Mutations in an antibody Fv against a Cro/CI family transcriptional regulator

The target was a Cro/CI family transcriptional regulator from Betaproteobacteria: MVRSHLVELMRRHYLKATELARLANVNRSTVAALTRDRATRVDLSALERICTVLGCGLGDLLEIVPDEPRQNDNPPTARAT

The starting Fv, numbered sequentially along each chain, was: VH: EVQLQQSGAELVRPGALVKLSCKASGFTLKNYPIHWVKQRPEQGLEWIGWIFAELDIIIYDPRFRGKASITADTSSNTAYLQLSSLTSEDAAVYYCATNDTFRANSLTYWGQGTTLTVSA VL: DIQMTQSPSSLFASLGGKVTITCKASQDFSHYLAWFQHKPGKGPRLLIHYTSKLQPGIPSRFSGSGSGRDYSFSISNLEPEDIATYYCLQGSFRGTFGGGTKLEIK

Predicted starting complex, target first:
Amino acid sequence: MVRSHLVELMRRHYLKATELARLANVNRSTVAALTRDRATRVDLSALERICTVLGCGLGDLLEIVPDEPRQNDNPPTARAT
Amino acid sequence: EVQLQQSGAELVRPGALVKLSCKASGFTLKNYPIHWVKQRPEQGLEWIGWIFAELDIIIYDPRFRGKASITADTSSNTAYLQLSSLTSEDAAVYYCATNDTFRANSLTYWGQGTTLTVSA
Amino acid sequence: DIQMTQSPSSLFASLGGKVTITCKASQDFSHYLAWFQHKPGKGPRLLIHYTSKLQPGIPSRFSGSGSGRDYSFSISNLEPEDIATYYCLQGSFRGTFGGGTKLEIK
């Protein structure tokens, strides 16, 4: 899965999501989706703008991490809802 | 060779406006952040802000909002610092700087500085 | 706002000696710290970035370390060319300079 480190990066810079969206000229919904790990699609321009403001590389913002161990193809959260 | 060539010394009156320039050679200015730094002998260095012209991203230190305006002209490969409502506190040497990466504030290349004098 | 407290404000040292300069941040911005040398009539020169990474062409007698809020910069085997003012710079999207340390060699 792809994990976002945006919350940690914003915390280190004392940036609120609204201020980051304004400085980077990106939609607040895009920033919100990245802070909640709910983004399935992200505009590459938005990622570039966010990383530019934060002074980081794309690999500092996004990381491929192992999925939770699974016995079958069912996602773990599907049963919880 | 990467170089930042700044405009010459300025002598201005209080209340006036001045526009300082920083011309890049050896690289395409719009592809790198261009920073501005103020230096007064007894106060040391102060970071004013930066522009990343390709994305129209401009960041200011809050202390310079309303005082400083940072712009760039990509066709002339030049960045500008405009200072308004000049006072004796604005008399300083002003530097432009950039880095060779997009990461972190590692200001590798600096201009020679522009001295601004504000006559009373 | 992030505040940087740089100590000491001035130093006297002997040729061949070692000096250490510190910067303390009001908040933790780990590893986004650089060190600059500034001589009159010239622009600042970047020595170290990302706390401890030496710029190409900078002698290894310059070093940096630190984490959290506390960062150090050292010059060993002092040479006459090291007479300058030294600054730390903290930040990634907004920068904050330390107050500077003027180094003089006797």

All structures and effects on binding were computed, and none has been tested by experiment.

The first mutant combined heavy I57L with light D28K/S92T/F93A. Heavy I57 had rested against target T52 and V53, light D28 had grazed target R12, light S92 had hydrogen-bonded to target H13, and light F93 had contacted target H13, L15, L23 and V53. Predicted binding was far weaker than for the starting design, which remained the running best. No reliable complex emerged. Removing the phenyl ring may have left a hydrophobic patch uncovered, but the mutations could not be judged separately.

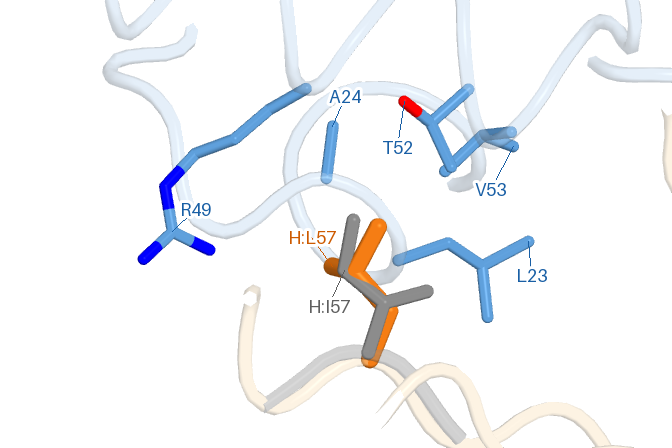
Heavy I57L near target R49, T52 and V53, with the old side chain in gray, the new one in orange and target residues in blue. Throughout, dashed lines are the polar contacts of just the one model drawn; the text goes by what most predictions agree on, which may be fewer bonds.

Heavy N105K changed a CDR-H3 residue that had no persistent contact with the target. The mutation was predicted to be beneficial and entered the running best. The lysine hydrogen-bonded to target H13 and the L54 backbone and lay against G55, while heavy R103 lost its salt bridge to target D60. A longer polar side chain may have suited this site, although the individual bonds were not necessarily responsible.

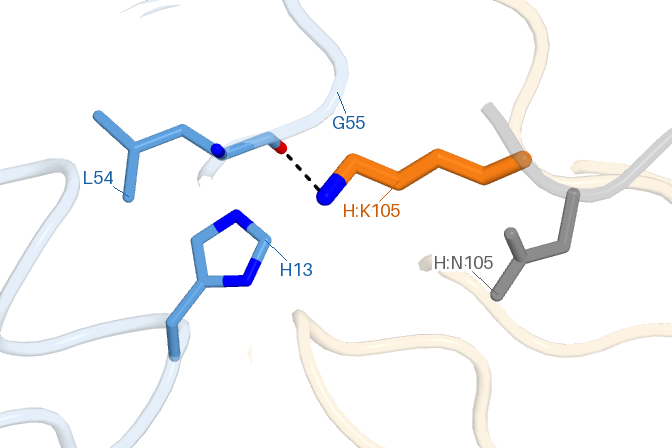
Heavy N105K beside target H13, L54 and G55.

Heavy F52Y/I59F/K105R was then paired with light S30N. Heavy F52 had touched target T52, heavy I59 target L23 and V53, heavy K105 target H13, L54 and G55, and light S30 target R12. Predicted affinity was much lower than for the running best. The Fv could not be placed with confidence, so the contacts offered no explanation, and no single mutation could be blamed.

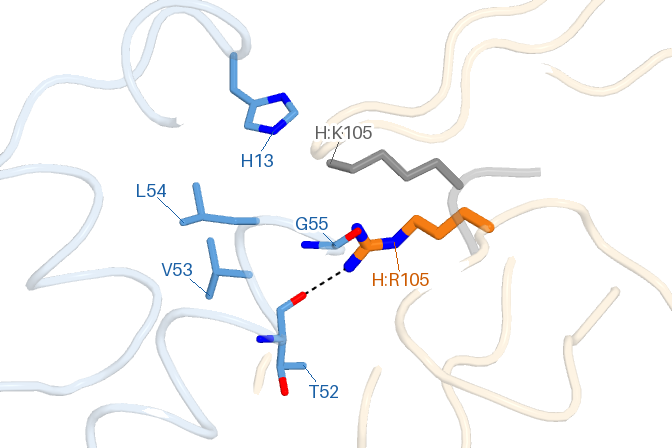
Heavy K105R with target H13 and residues T52 to G55.

Heavy K105Q replaced only the lysine that bonded to target H13 and the L54 backbone. The change was predicted to be neutral, and lysine was retained. Glutamine formed no lasting contact, but the salt bridge from heavy R103 to target D60 returned. Either that bridge compensated or the lysine's bonds contributed little; a positive charge did not appear essential here.

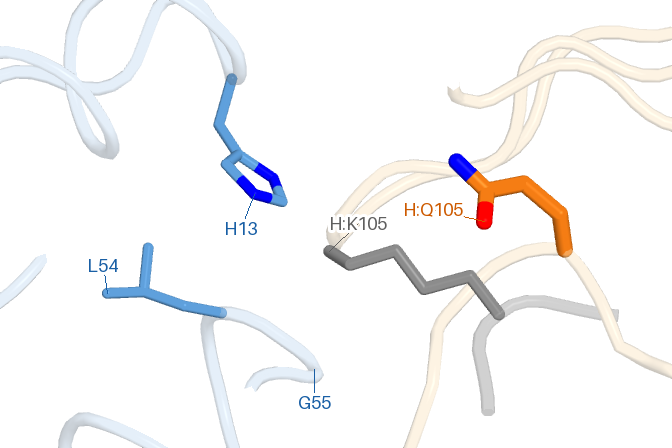
Heavy K105Q beside target H13, L54 and G55.

Light F93S altered the CDR-L3 residue that lay against target H13, L15, L23 and V53 and bonded to H13 through its backbone. Predicted binding was much weaker, and no dependable binding geometry was found. A small polar side chain was probably a poor partner for the target's leucines and valine, which favor burial against nonpolar groups.

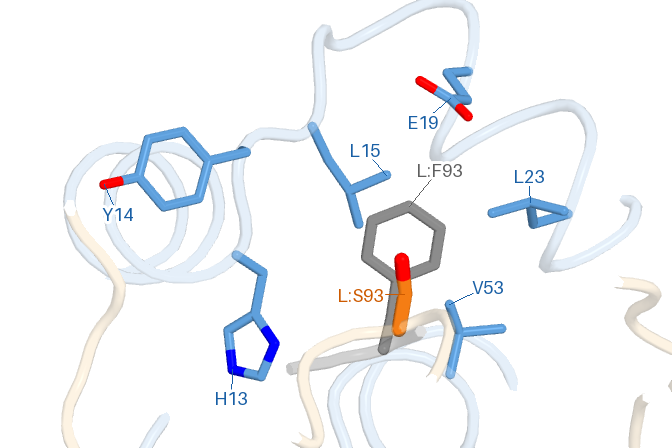
Light F93S among target H13, L15, L23 and V53.

In the same loop, light S92V replaced a serine that leaned on target H13. This mutant had lower predicted affinity. Valine touched target L54 and G55 as well as H13, and heavy R103 regained its bridge to target D60. These added contacts did not account for the loss, and showed that touching more of the target need not improve a design.

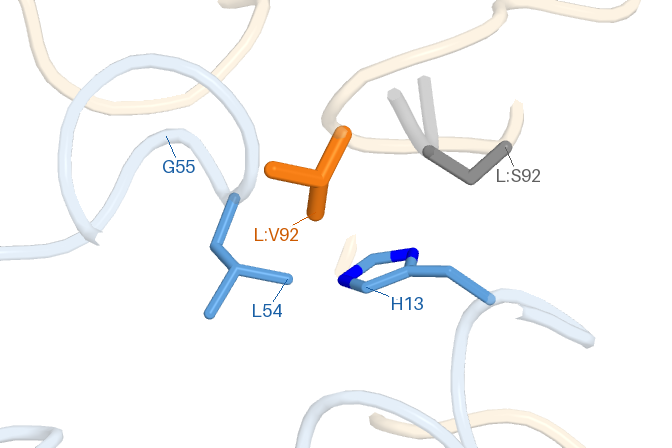
Light S92V near target H13, L54 and G55.

Heavy P33Y, in CDR-H1, changed a proline that had not consistently reached the target. Predicted binding became far stronger, and the mutation joined heavy N105K in the running best. The tyrosine lay against target T52 and hydrogen-bonded to its backbone. Heavy R103 gained a salt bridge to target E48 and heavy K105 a bond to the target V53 backbone, although heavy W50 left target T52 and heavy E54 approached the like-charged target E48. The ring probably spanned a gap that proline could not, anchoring the loop on the target helix.

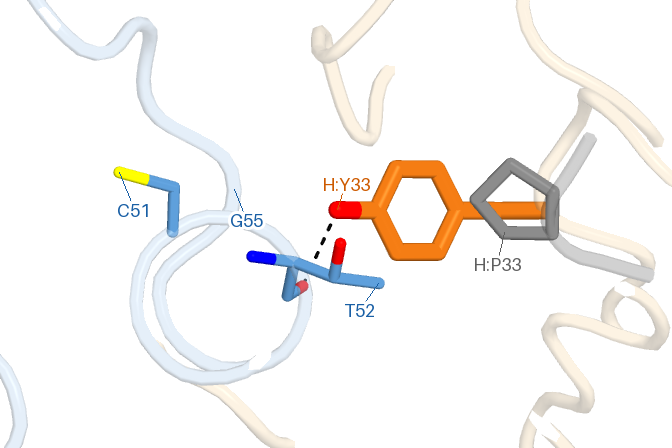
Heavy P33Y with target C51, T52 and G55.

Light S92L was made on this background, where the serine still contacted target H13. It was predicted to be deleterious. Leucine kept that contact and light I2 reached target Y14, but heavy K105 lost its bond to the target V53 backbone. With the surrounding residues as they stood, added bulk at light position 92 may have shifted the fit, as it may have with valine.

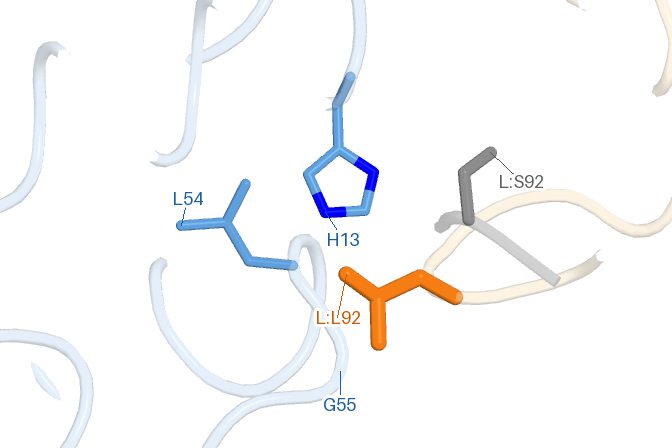
Light S92L near target H13, L54 and G55, with the earlier Fv superimposed on the mutant's pose.

Light F29I affected a CDR-L1 residue that only brushed target R12. Predicted affinity was essentially unchanged, and the running best stood. Isoleucine made no sustained contact, suggesting that the ring's marginal contact had mattered little.

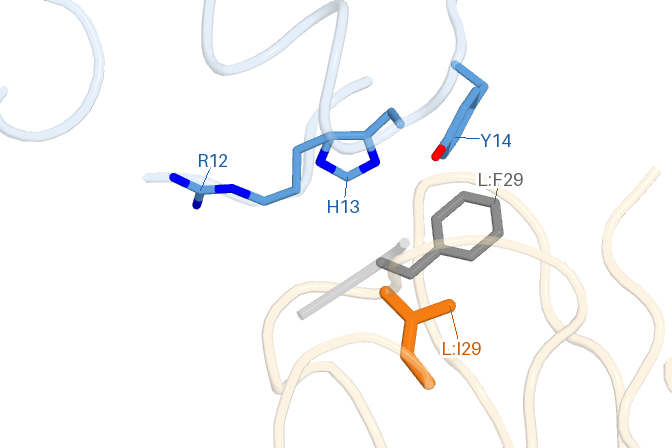
Light F29I near target R12, H13 and Y14.

The next mutant joined heavy L55R/I59L/R103Y to light S92Y. Heavy L55 had contacted target E48, R49 and T52, heavy I59 target L23, and light S92 target H13; heavy R103 had paired with target E48 and hydrogen-bonded to T52. The combination was predicted to be strongly deleterious and gave no trustworthy complex. Repulsion between heavy R55 and target R49, or crowding by light Y92, could have contributed, but neither mutation was isolated.

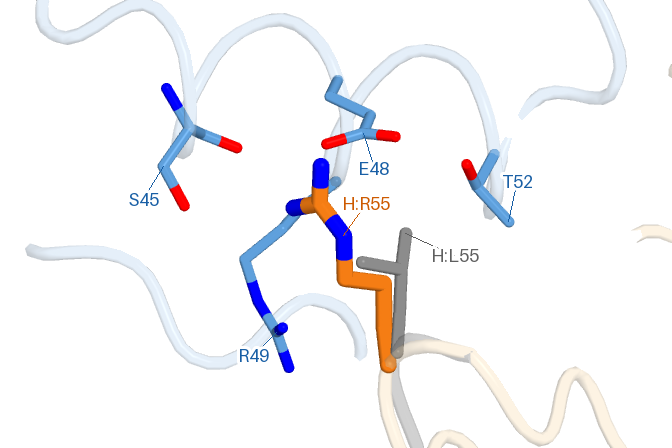
Heavy L55R superimposed on the earlier design's pose, near target E48, R49 and T52.

Heavy R103I was tested with light Q27M/D28W/F29Y. Heavy R103 had engaged target E48 and T52. In the light chain, Q27 had rested on target Y14, D28 had lacked a regular partner, and F29 had grazed target R12. Predicted binding was far weaker. The model did not settle on a binding arrangement, leaving it unclear whether the loss arose in CDR-H3, CDR-L1 or both.

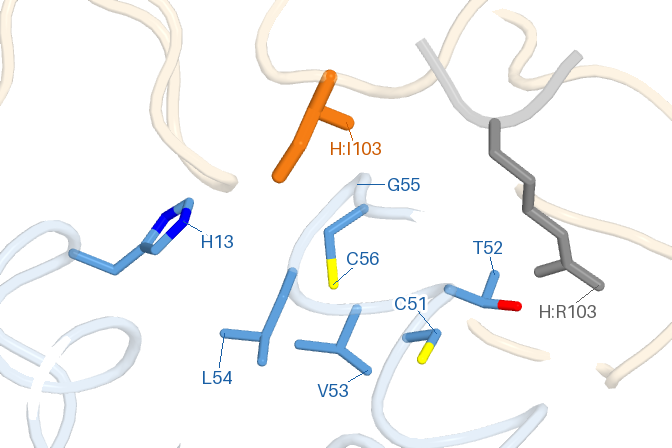
Heavy R103I superimposed on the earlier design's pose, with target H13 and residues C51 to C56.

Another mutant carried heavy F52Y/R103T/S106K and light F93V. Heavy F52 had touched target T52, heavy R103 had bonded to target E48 and T52, and heavy S106 had made no stable contact. Light F93 had covered target L15 and L23, with a backbone bond to H13. The set was predicted to be neutral and was not adopted. Heavy Y52 stayed on target T52, heavy T103 and K106 had no lasting partners, and heavy E54 no longer sat close to target E48. Light V93 kept the backbone bond and contacted target H13, V53 and L54. Unlike serine, valine apparently supplied enough nonpolar surface, at least in this combination.

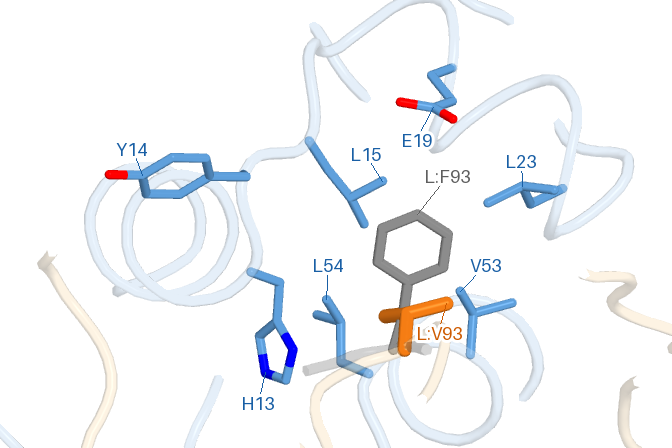
Light F93V among target H13, L15, L23, V53 and L54.

Heavy F52Y alone added a hydroxyl to the CDR-H2 ring that rested on target T52. Predicted affinity stayed about level, so phenylalanine was kept. Tyrosine preserved the contact, while heavy R103 lost its bonds to target E48 and T52. Either ring seemed adequate, and the arginine's bonds again appeared dispensable.

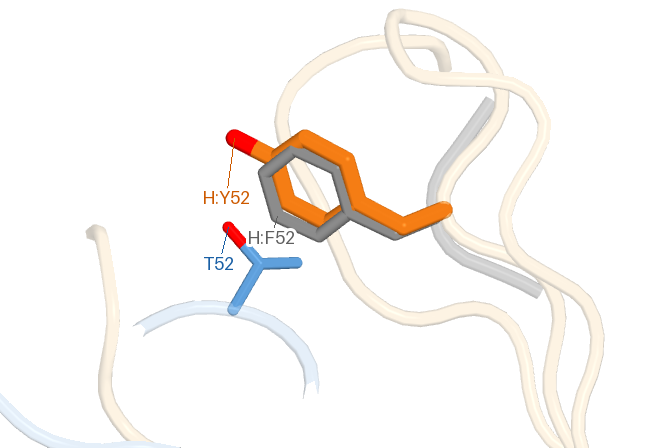
Heavy F52Y beside target T52.

Light G91N introduced a side chain at a CDR-L3 position with no regular target contact. Predicted binding was similar, and the mutation was not carried forward. Asparagine also found no steady partner, but nearby contacts changed. Light Q27 and S30 gained hydrogen bonds to target R12, and heavy K105 switched from the backbone of target V53 to that of G55. Heavy R103 lost its bridge to target E48, and light S92 left target H13. The gains and losses may have canceled.

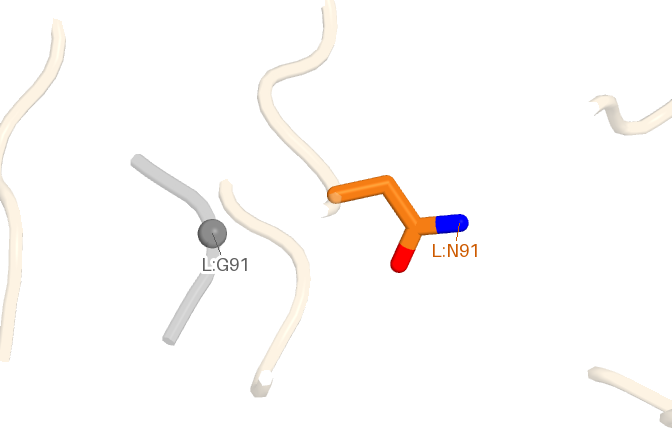
Light G91N, with no target residue near enough to be drawn.

Heavy I57A shortened a CDR-H2 side chain that lay across target R49, T52 and V53. Predicted affinity fell sharply. Alanine no longer held contact with the target, which suggested that the isoleucine's nonpolar bulk against this helix was a major support of the interface.

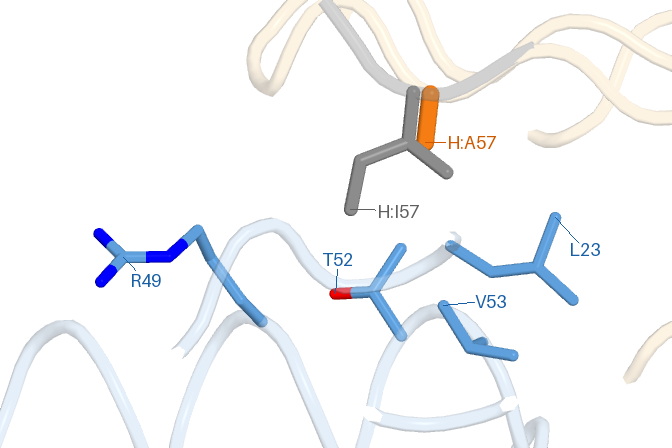
Heavy I57A with target L23, R49, T52 and V53.

Heavy L55Y changed the nearby leucine, which fitted against target E48, R49 and T52 and bonded to R49 through its backbone. Weaker binding was predicted. Tyrosine still touched target E48 and R49 and gained a hydrogen bond to E48, but the T52 contact and the backbone bond disappeared. The new bond probably could not make up for leucine's closer fit.

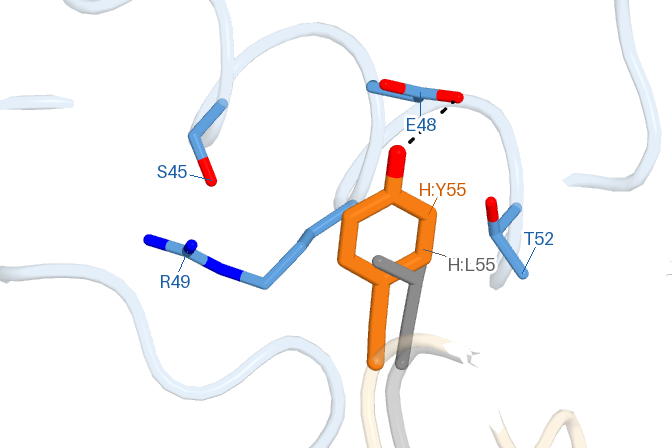
Heavy L55Y near target S45, E48, R49 and T52.

Heavy L55D placed a carboxylate at the same site, where leucine had met target E48, R49 and T52. It was predicted to be severely deleterious, and no convincing complex was obtained. Aspartate might have paired with target R49, but the loss of nonpolar surface and the proximity of target E48 probably outweighed any attraction.

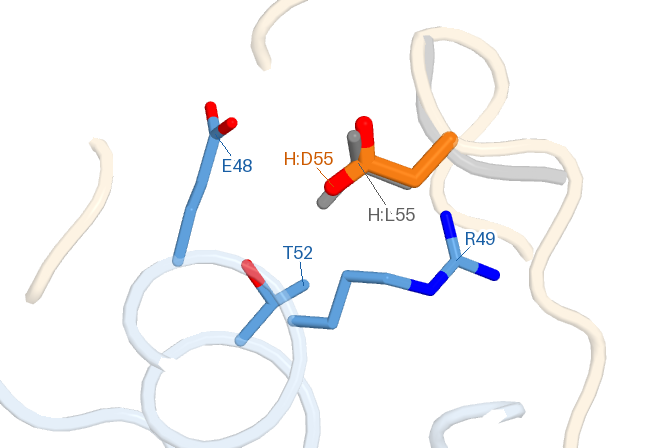
Heavy L55D superimposed on the earlier design's pose, near target E48, R49 and T52.

Heavy A104S was combined with light F29I/S92L/F93V. Heavy A104 had only skimmed target G55, and light F29 target R12. Light S92 had contacted target H13, while light F93 had touched target L15 and L23 and bonded to H13 through its backbone. Predicted affinity was higher, and all four mutations entered the running best. Heavy S104 and light I29 made no persistent contacts. Light L92 and I2 now rested on target Y14, and light V93 lay against target H13, L15 and V53. Because light S92L alone had been predicted to be deleterious, the smaller valine next door may have let leucine settle differently, although no mutant isolated that pair.

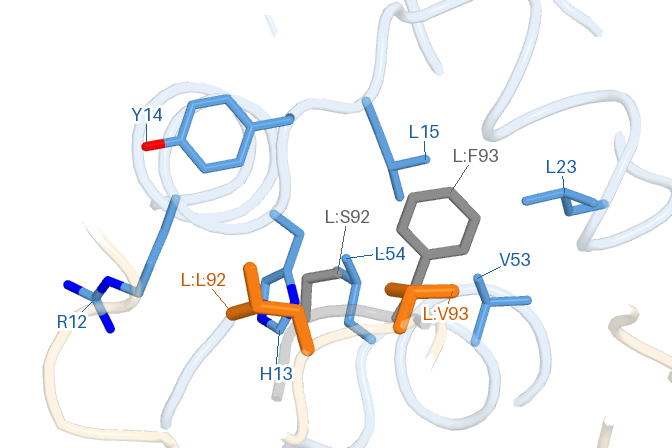
Light S92L/F93V with target H13, Y14, L15 and V53.

The best design overall carried heavy P33Y/A104S/N105K and light F29I/S92L/F93V, and its predicted binding was far stronger than that of the starting Fv: VH: EVQLQQSGAELVRPGALVKLSCKASGFTLKNYYIHWVKQRPEQGLEWIGWIFAELDIIIYDPRFRGKASITADTSSNTAYLQLSSLTSEDAAVYYCATNDTFRSKSLTYWGQGTTLTVSA VL: DIQMTQSPSSLFASLGGKVTITCKASQDISHYLAWFQHKPGKGPRLLIHYTSKLQPGIPSRFSGSGSGRDYSFSISNLEPEDIATYYCLQGLVRGTFGGGTKLEIK

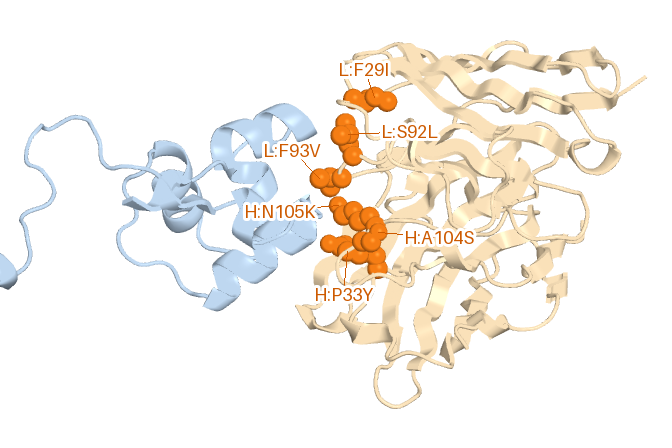
The whole final complex, with the target in pale blue, the Fv in pale orange and side chains that differ from the start as orange spheres.

The predictions favored a binder that covered two regions of this target with well-fitted, largely nonpolar side chains. At the helix bearing target E48, R49, T52 and V53, they favored leucine at heavy 55, a bulky aliphatic residue such as isoleucine at heavy 57, and a tyrosine at heavy 33 able to bond to the target backbone. Phenylalanine and tyrosine served equally at heavy 52, as did the long polar lysine and glutamine at heavy 105. Around target H13, Y14 and L15, they favored a hydrophobic residue at light 93, with leucine at light 92 appearing in an improved design only alongside light V93 and other mutations.

The predictions argued against truncating heavy I57, placing aspartate or tyrosine at heavy 55, making light 93 small and polar, or enlarging light 92 on its own. They gave little weight to the salt bridges of heavy R103, which could be lost without an evident penalty, and favored preserving the hydrophobic fit first.